# Shaping a minibinder against a tail assembly chaperone

The target is a tail assembly chaperone, or possibly one domain of it. Its binding site is largely helical, with a hydrophobic patch bordered by acidic and polar side chains and a nearby strand.

Target sequence: MSKLGTTRPTAVVNVVTNLNLLAEHQSANEELERLNRTQSSSDRLNSAYSKEIREQAKHIQKLEAQMDESTVCVKLRALKRTQYAEVTAKHPPREDNDVDSMFGVNTDTFGDDVIPLSIVDAWNKGTKKKVAFTGDDWAEEAEEFTDAQYSEFVQAVININRGATSVPFSQNASFMSRS

Starting binder, a 69-residue helical miniprotein: QRSEERQKLFAEIFRLMIKISEKLKKKGASDDKQEQFRKLMKEFKENMGNEAFLRKYRRQFRQLLNQLQ

Backbone model:
């Protein structure tokens, strides 16, 4: 623990491994809403209708448990300042690339170097059990990610290492611009 | 939960910027579209600390990308 009480920032990235479950969950909720919305008959009061609603609710709960169990949480921690500087120095922005210039790094190559160094924990979201996923696993496992999933890791690691760069708003300026 | 949604919005915007940059290089960038991109990135950089604006910037970057397709 530092003498000043500072700690390096962290972020958690959730990797959903089965996106079909998300679509099934949405469809199941739409069906439950339809069942509850159809109130023009006495079907709601008979036992067959009540059972259908209960079975749909159980289906949704099962899907939610499956979605959580298909989600791995990966915790990233910012590198020490000098270590981060060493990694960024190996991945300088490409010439005449506006995105690289904005972030100060080669956005094509930086992630695969910095992310493995930043992984400090992983667990299954649903079971809470530890998942064996470390920086040594990154290169192989990242090949299976969608572009969206990969981008989430890149942005998360950049954000925690750059920190919040906003100086707290002046109270006067912040209040005056409030709308 | 809210932190997770903010991270996803940032990641989407980041991915959009990369795609726009690639399209501008492939097409031999129009000065007009290049300037629009740089202006939008500058605005985003200045305002990215305000979560209320993130969806606006995602929409604006999406619109720019669509104009390049």
């Amino acid at each position: 623990m530092s003498k000043l009480g500072t700690t390096r920032p962290t972020a958690v990235v959730n990797v959903v491994t089965n996106l079909n479950l998300l679509a099934e969950h949405q469809s199941a909720n739409e069906e439950l809403e339809r069942l509850n919305r159809t109130q023009s008959s006495s079907d709601r009061l008979n036992s067959a209708y009540s059972k259908e609603i209960r079975e749909q609710a159980k289906h949704i709960q099962k899907l939610e448990a499956q979605m959580d169990e298909s989600t791995v949480c990966v915790k990233l921690r910012a590198l020490k300042r000098t270590q981060y500087a060493e990694v960024t120095a190996k991945h300088p922005p490409r010439e005449d690339n506006d995105v690289d210039s904005m972030f100060g790094v080669n956005t094509d190559t930086f992630g695969d170097d910095v992310i493995p160094l930043s992984i400090v924990d992983a667990w299954n979201k649903g079971t809470k059990k530890k998942v064996a996923f470390t920086g040594d696993d990154w290169a192989e496992e990242a090949e299976e990610f969608t572009d969206a999933q990969y981008s989430e890791f890149v942005q998360a690691v950049i954000n925690i290492n750059r920190g919040a760069t906003s100086v707290p708003f002046s109270q006067n300026a912040s209040f005056m611009s409030r709308s | 939960q809210r932190s997770e949604e903010r991270q996803k919005l940032f990641a989407e915007i980041f991915r959009l910027m990369i795609k726009i940059s690639e399209k501008l290089k492939k097409k031999g960038a129009s000065d007009d579209k290049q300037e629009q991109f740089r202006k939008l990135m500058k605005e985003f950089k200045e305002n990215m600390g305000n979560e209320a604006f993130l969806r606006k910037y995602r929409r604006q970057f999406r619109q720019l990308l669509n104009q390049l397709q």

Nothing here is measured: the structures are computed, and binding changes reflect how a prediction model rates each interface.

Initially, the binder's first helix runs from target Val12 and Asn14, past Ser151, to the hydrophobic Val99, Met102 and Phe103. Its second helix covers target Asp98, Val99 and Met102. Each design modifies the best so far, called the incumbent, and all changes are in the binder.

## 1. Positions 7 and 21

Changing Gln7 to Pro and Ser21 to Arg is predicted to weaken binding greatly. Arg21 gains a hydrogen bond to the backbone of target Asp96, but position 7 loses its own to the backbone of target Val12, and the binder shifts. Proline lacks a backbone NH and may also disturb the first helix.

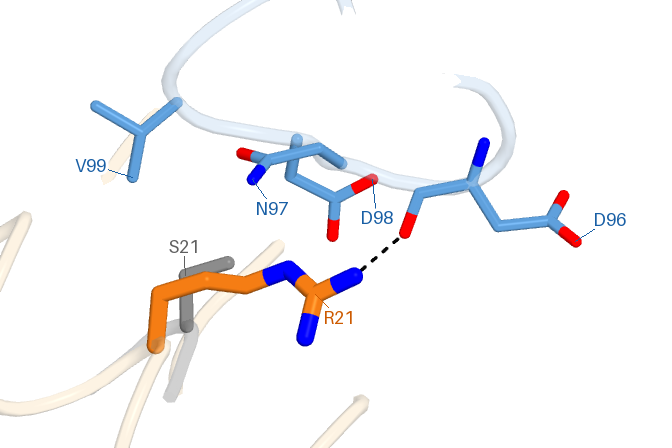
Ser21 to Arg beside target Asp96, Asn97 and Val99, with the old side chain gray, the new one orange and target residues blue. Here and below, any dashes link polar atoms that lie close in one sampled model; the text goes by what most predictions agree on, which may be fewer bonds.

## 2. Positions 4 and 45

With Glu4 to Ile and Lys45 to Met, the modelled interface deteriorates sharply. Isoleucine cannot replace Glu4's hydrogen bond to target Asn14, a plausible cost. Met45 still rests on target Met102, though binder Met17 and Phe44 no longer do.

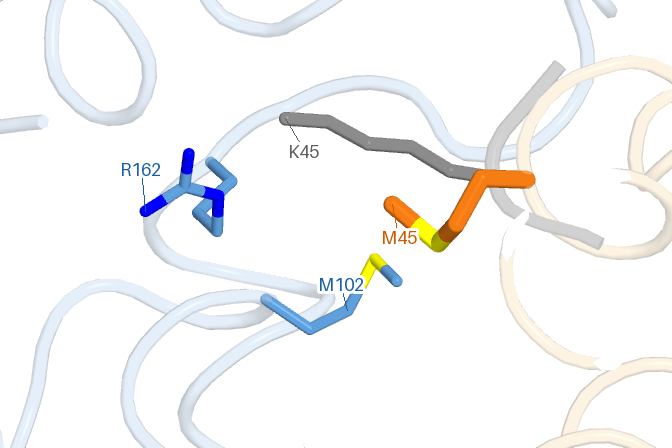
Lys45 to Met with target Met102 and Arg162.

## 3. Positions 14 and 15

The predicted effect of Phe14 to Ile and Arg15 to Ala is negative. Phe14's ring spans target Phe103, Thr107, Ser151, Val154 and Gln155, whereas isoleucine holds only Phe103. Ala15 keeps target Asp147 but loses Ala148 and Ser151. The binder moves, perhaps because the smaller side chains fill the site less well.

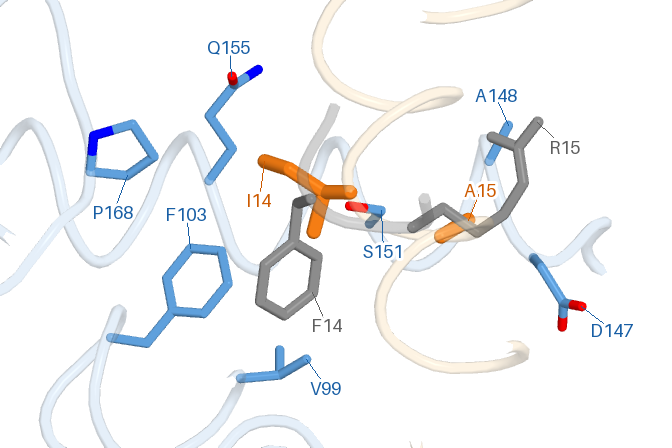
Phe14 to Ile and Arg15 to Ala near target Phe103, Asp147 and Ser151.

## 4. Positions 14 and 25

Phe14 to Leu with Lys25 to His is predicted to weaken binding. Leucine retains target Phe103, Val154 and Gln155 but misses Thr107 and Ser151, again suggesting that a broad ring fits better. His25 also gives up lysine's hydrogen bond to the backbone of target Asp96.

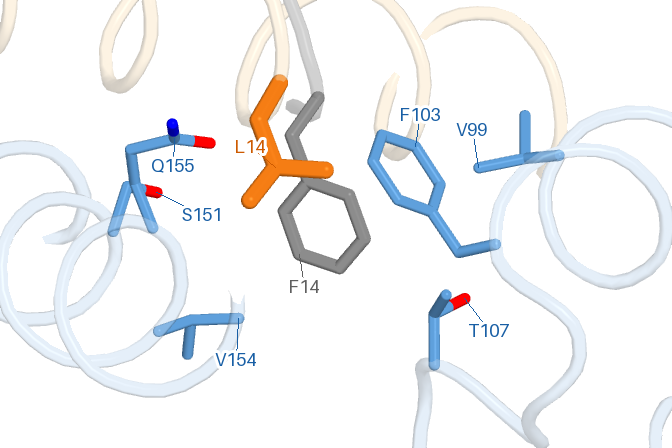
Phe14 to Leu among target Phe103, Thr107, Val154 and Gln155.

## 5. Positions 11 and 18

Ala11 to Met and Ile18 to Leu have a strongly negative predicted effect. The binder cannot be placed reliably, so its new contacts are unknown. Ala11 lies against target Ser151 and Glu152, where methionine may be too large, although Ile18's fit on target Val99 could also be disturbed.

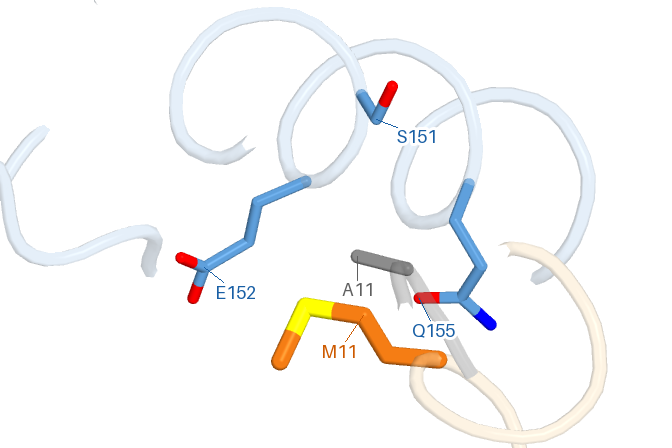
Ala11 to Met facing target Ser151, Glu152 and Gln155.

## 6. Positions 10 and 45

After Phe10 to Gln and Lys45 to Ile, the modelled interface improves. Ile45 keeps target Met102, adds Phe103, and hydrogen-bonds through its backbone to target Arg162. A branched hydrocarbon plausibly suits this greasy patch better than lysine. Gln10 only brushes target Gln155 and Asn159, but may contribute. Both changes enter the new incumbent.

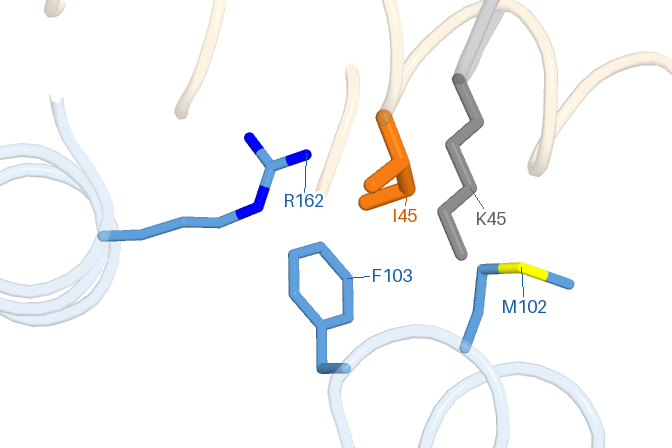
Lys45 to Ile with target Met102, Phe103 and Arg162.

## 7. Positions 18, 37 and 42

Together, Ile18 to Trp, Phe37 to Tyr and Lys42 to Arg are predicted to weaken binding severely. No dependable binding orientation emerges. Ile18 and Phe37 both lie on target Val99, so extra bulk may crowd that spot; Lys42 only skims target Met102.

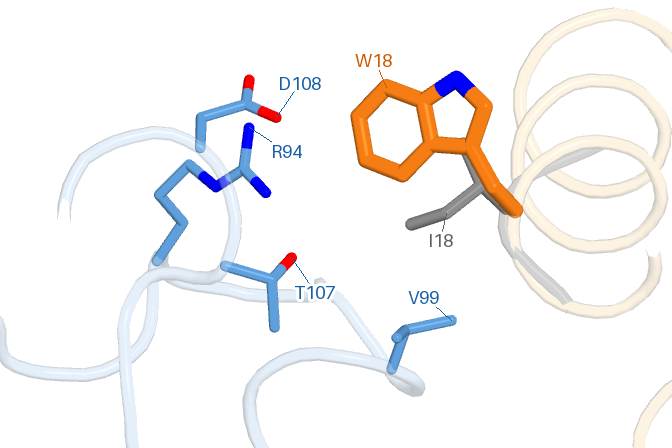
Ile18 to Trp, overlaid on the incumbent's pose, near target Val99, Thr107 and Asp108.

## 8. Positions 11 and 18

The modelled interface deteriorates markedly with Ala11 to Gly and Ile18 to Val. Each removes a carbon: Gly11 loses its packing on target Ser151 and Glu152, and Val18 scarcely reaches target Val99. Binder Met17 leaves Val99 too, suggesting an underfilled interface.

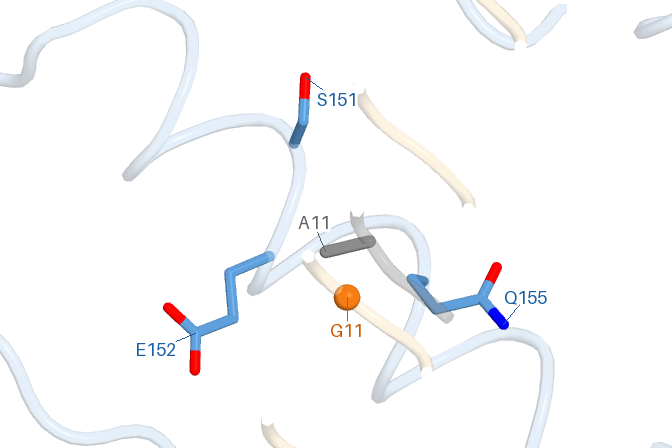
Ala11 to Gly opposite target Ser151, Glu152 and Gln155.

## 9. Positions 8, 21 and 44

Lys8 to Arg, Ser21 to His and Phe44 to Tyr are predicted to strengthen binding. Where serine hardly touches, histidine's polar ring packs against target Asn97 and Val99 and hydrogen-bonds to Asn97. Binder Glu4 also gains a salt bridge to target Lys125. Arg8 loosens contact with target Glu152 and Tyr44 makes no lasting contact, so His21 is the likeliest contributor, though it is not tested alone. All three carry forward in the new incumbent.

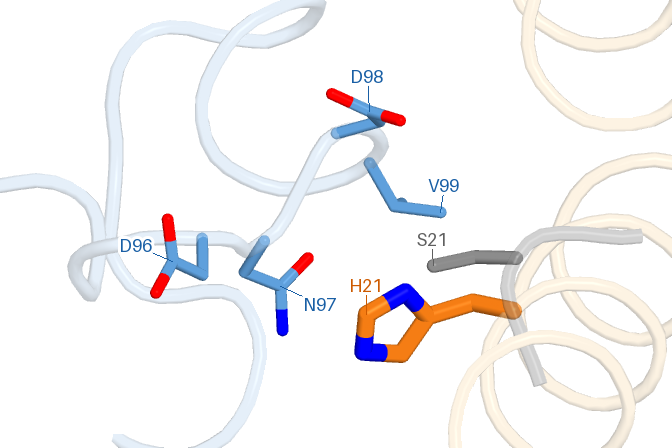
Ser21 to His beside target Asn97 and Val99.

## 10. Positions 7 and 15

For Gln7 to Ser with Arg15 to Ala, the predicted effect is strongly negative. The shorter Ser7 drops the hydrogen bond to target Val12, while Ala15 only grazes target Asp147, Ala148 and Ser151, which arginine covers. Loosening both parts of the first helix may be too much.

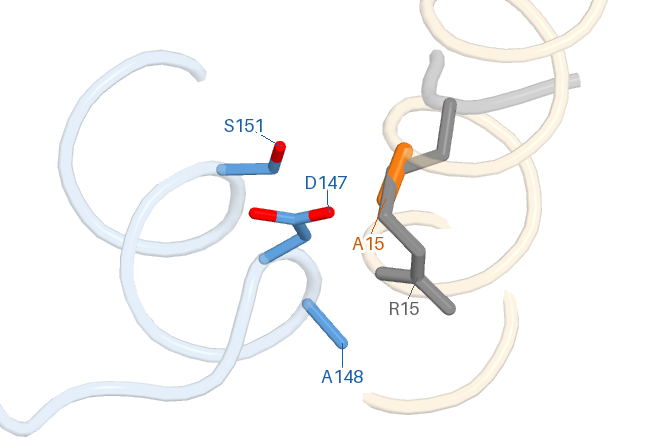
Arg15 to Ala with target Asp147, Ala148 and Ser151.

## 11. Positions 7 and 60

Gln7 to Ser with Gln60 to Glu leaves predicted binding essentially unchanged, so the incumbent stays. Ser7 trades the bond to target Val12 for packing on target Ala156. As the binder shifts, its Phe14 and Ile18 settle on target Val99, perhaps compensating. Position 60, on the third helix, stays clear of the target.

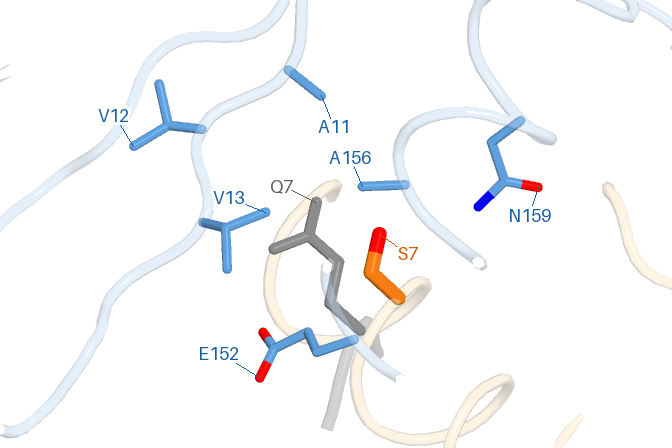
Gln7 to Ser near target Val12 and Ala156.

## 12. Positions 15 and 41

Arg15 to Ala and Met41 to Leu make the modelled interface deteriorate steeply. Ala15 holds only target Asp147, and Leu41 keeps target Asp98 but loses Val99 and Met102, suggesting that methionine's reach matters. The displaced binder also loses hydrogen bonds from Gln7 to target Val12 and from Gln10 to target Asn159.

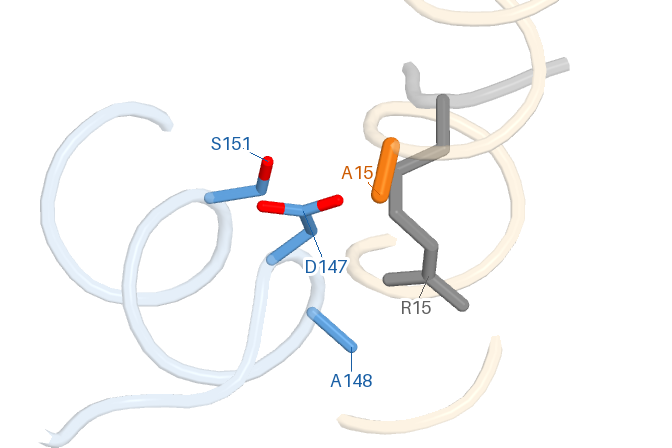
Arg15 to Ala facing target Asp147, Ala148 and Ser151.

## 13. Positions 11 and 31

With Ala11 to Gly and Asp31 to Glu, the predicted effect is neutral, and neither is kept. Gly11 has only glancing contact with target Ser151 and Glu152, but binder Phe14 picks up target Ser151 and Gln155. Position 31 remains outside the interface. Glycine's apparent tolerance here casts suspicion on Val18 in design 8, though the incumbents differ.

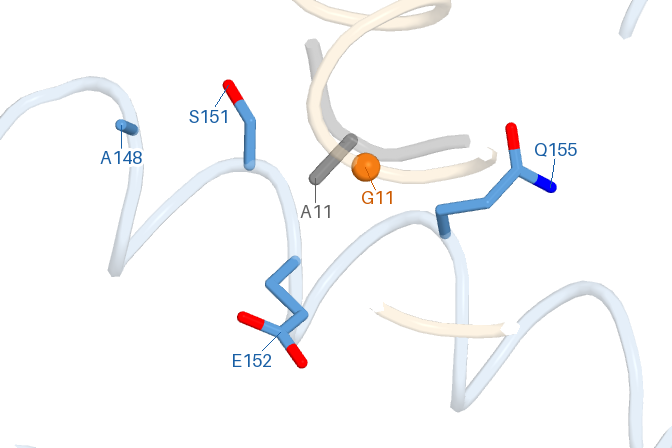
Ala11 to Gly near target Ser151, Glu152 and Gln155.

## 14. Positions 2 and 15

Arg2 to Asp with Arg15 to Ala is predicted to weaken binding substantially. Position 2 has no stable target contact either way. Ala15 again retains only target Asp147, and the shifted binder loses its hydrogen bonds to target Val12 and Asn159. Removing positive charge near an acidic site may add to the cost.

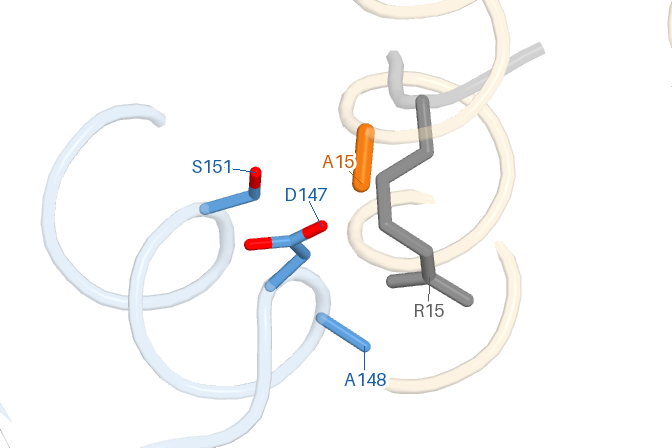
Arg15 to Ala alongside target Asp147, Ala148 and Ser151.

## 15. Positions 10 and 44

The predicted effect of Gln10 to His and Tyr44 to Leu is strongly negative. His10 preserves the hydrogen bond to target Asn159 but loses packing on Gln155. Leu44 gains target Met102, while binder Ile45 leaves target Phe103 and Glu4 loses its salt bridge. This mix of gains and losses does not clearly explain so large a drop.

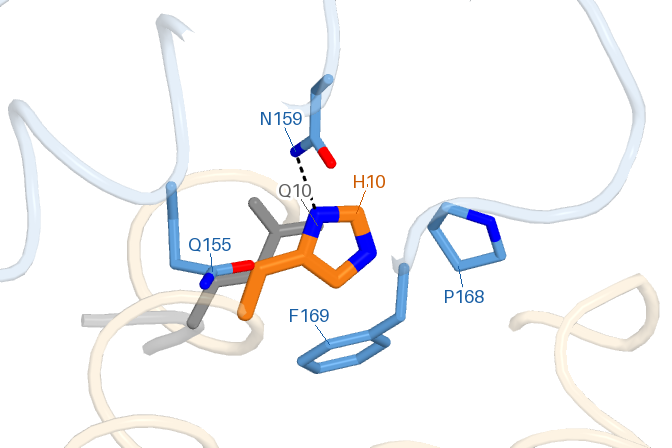
Gln10 to His with target Gln155 and Asn159.

## 16. Positions 15 and 41

Under Arg15 to Asp and Met41 to Leu, the modelled interface deteriorates badly. Asp15 makes little contact and puts a negative charge near target Asp147, which probably repels it. Leu41 keeps target Asp98 and Met102 but again misses Val99, as does binder His21.

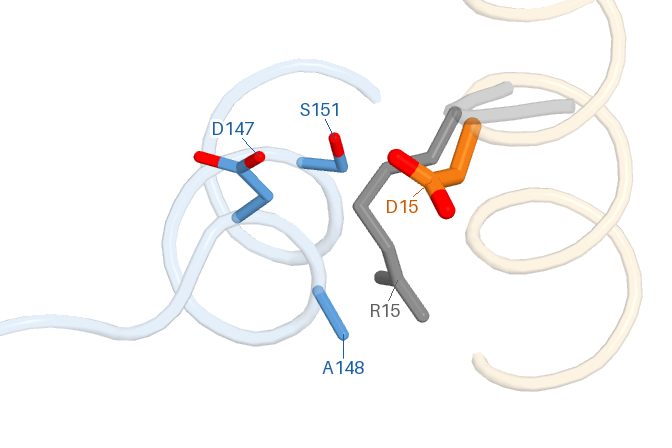
Arg15 to Asp near target Asp147 and Ser151.

## 17. Positions 14, 55 and 58

Phe14 to Ala, Arg55 to Gln and Arg58 to His are predicted to weaken binding drastically. The binder's placement becomes uncertain. Neither arginine holds the target steadily in the incumbent, so stripping Phe14's ring from target Phe103, Thr107 and Val154 is the likelier cause.

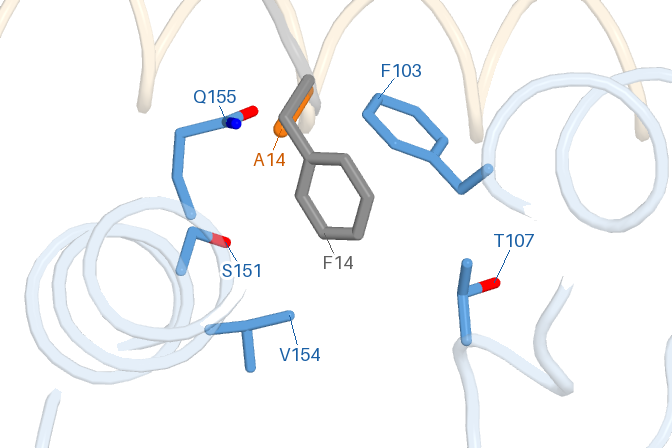
Phe14 to Ala, overlaid on the incumbent's pose, among target Phe103, Thr107 and Val154.

## 18. Positions 11 and 15

Combining Ala11 to Gly with Arg15 to Ala has a positive predicted effect. Gly11 only lightly touches the target, and Ala15 keeps just Asp147 there. The binder shifts, however, adding packing from Gln7 to target Glu152 and from Phe14 to target Ser151. Neither change appears in an improved design without the other, so shrinking both positions, a helical turn apart, may let the helix reseat. Both enter the new incumbent.

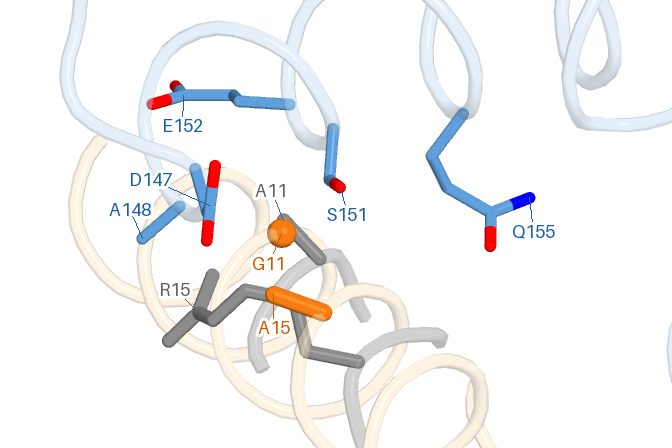
Ala11 to Gly and Arg15 to Ala opposite target Asp147, Ser151 and Glu152.

## What this target wants from a binder

Design 18 is the best overall, with a confidently modelled interface and predicted binding far stronger than at the start. It carries the changes from designs 6, 9 and 18.

Final sequence: QRSEERQRLQGEIFALMIKIHEKLKKKGASDDKQEQFRKLMKEYIENMGNEAFLRKYRRQFRQLLNQLQ

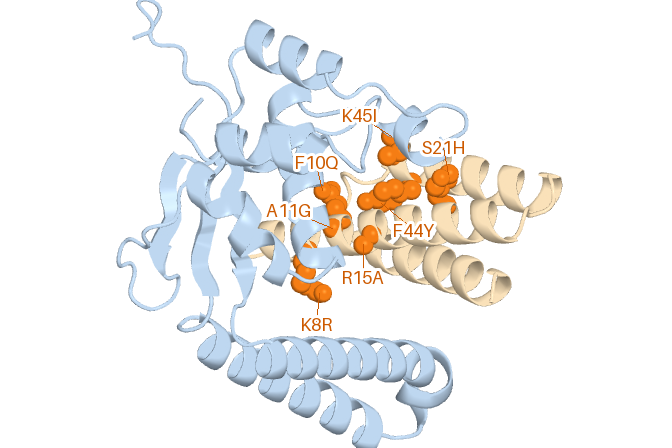
The final complex, with the target pale blue, the binder pale orange and side chains differing from the start as orange spheres.

The predictions favor a hydrophobic center: binder Phe14 spread over target Phe103, Thr107 and the helix bearing Val154, with Met17, Phe37, Met41 and Ile45 covering target Val99, Met102 and Phe103. Around it they favor polar side chains: binder Glu4 for target Asn14 and Lys125, Gln7 for the Val12 backbone, Gln10 for Asn159, His21 for Asn97 and Arg38 for Asp98. In the final model, binder Arg55, Arg58 and Arg62 also form salt bridges with target Glu33 or Glu30, though no design isolates their value.

Small residues at binder positions 11 and 15 are favored as a pair; Ala15 without Gly11 appears only in poorer designs. With the caveat that changes always come in groups, the predictions advise against shrinking Phe14, replacing Ile18, or using proline at 7, methionine at 11, aspartate at 15 or leucine at 41.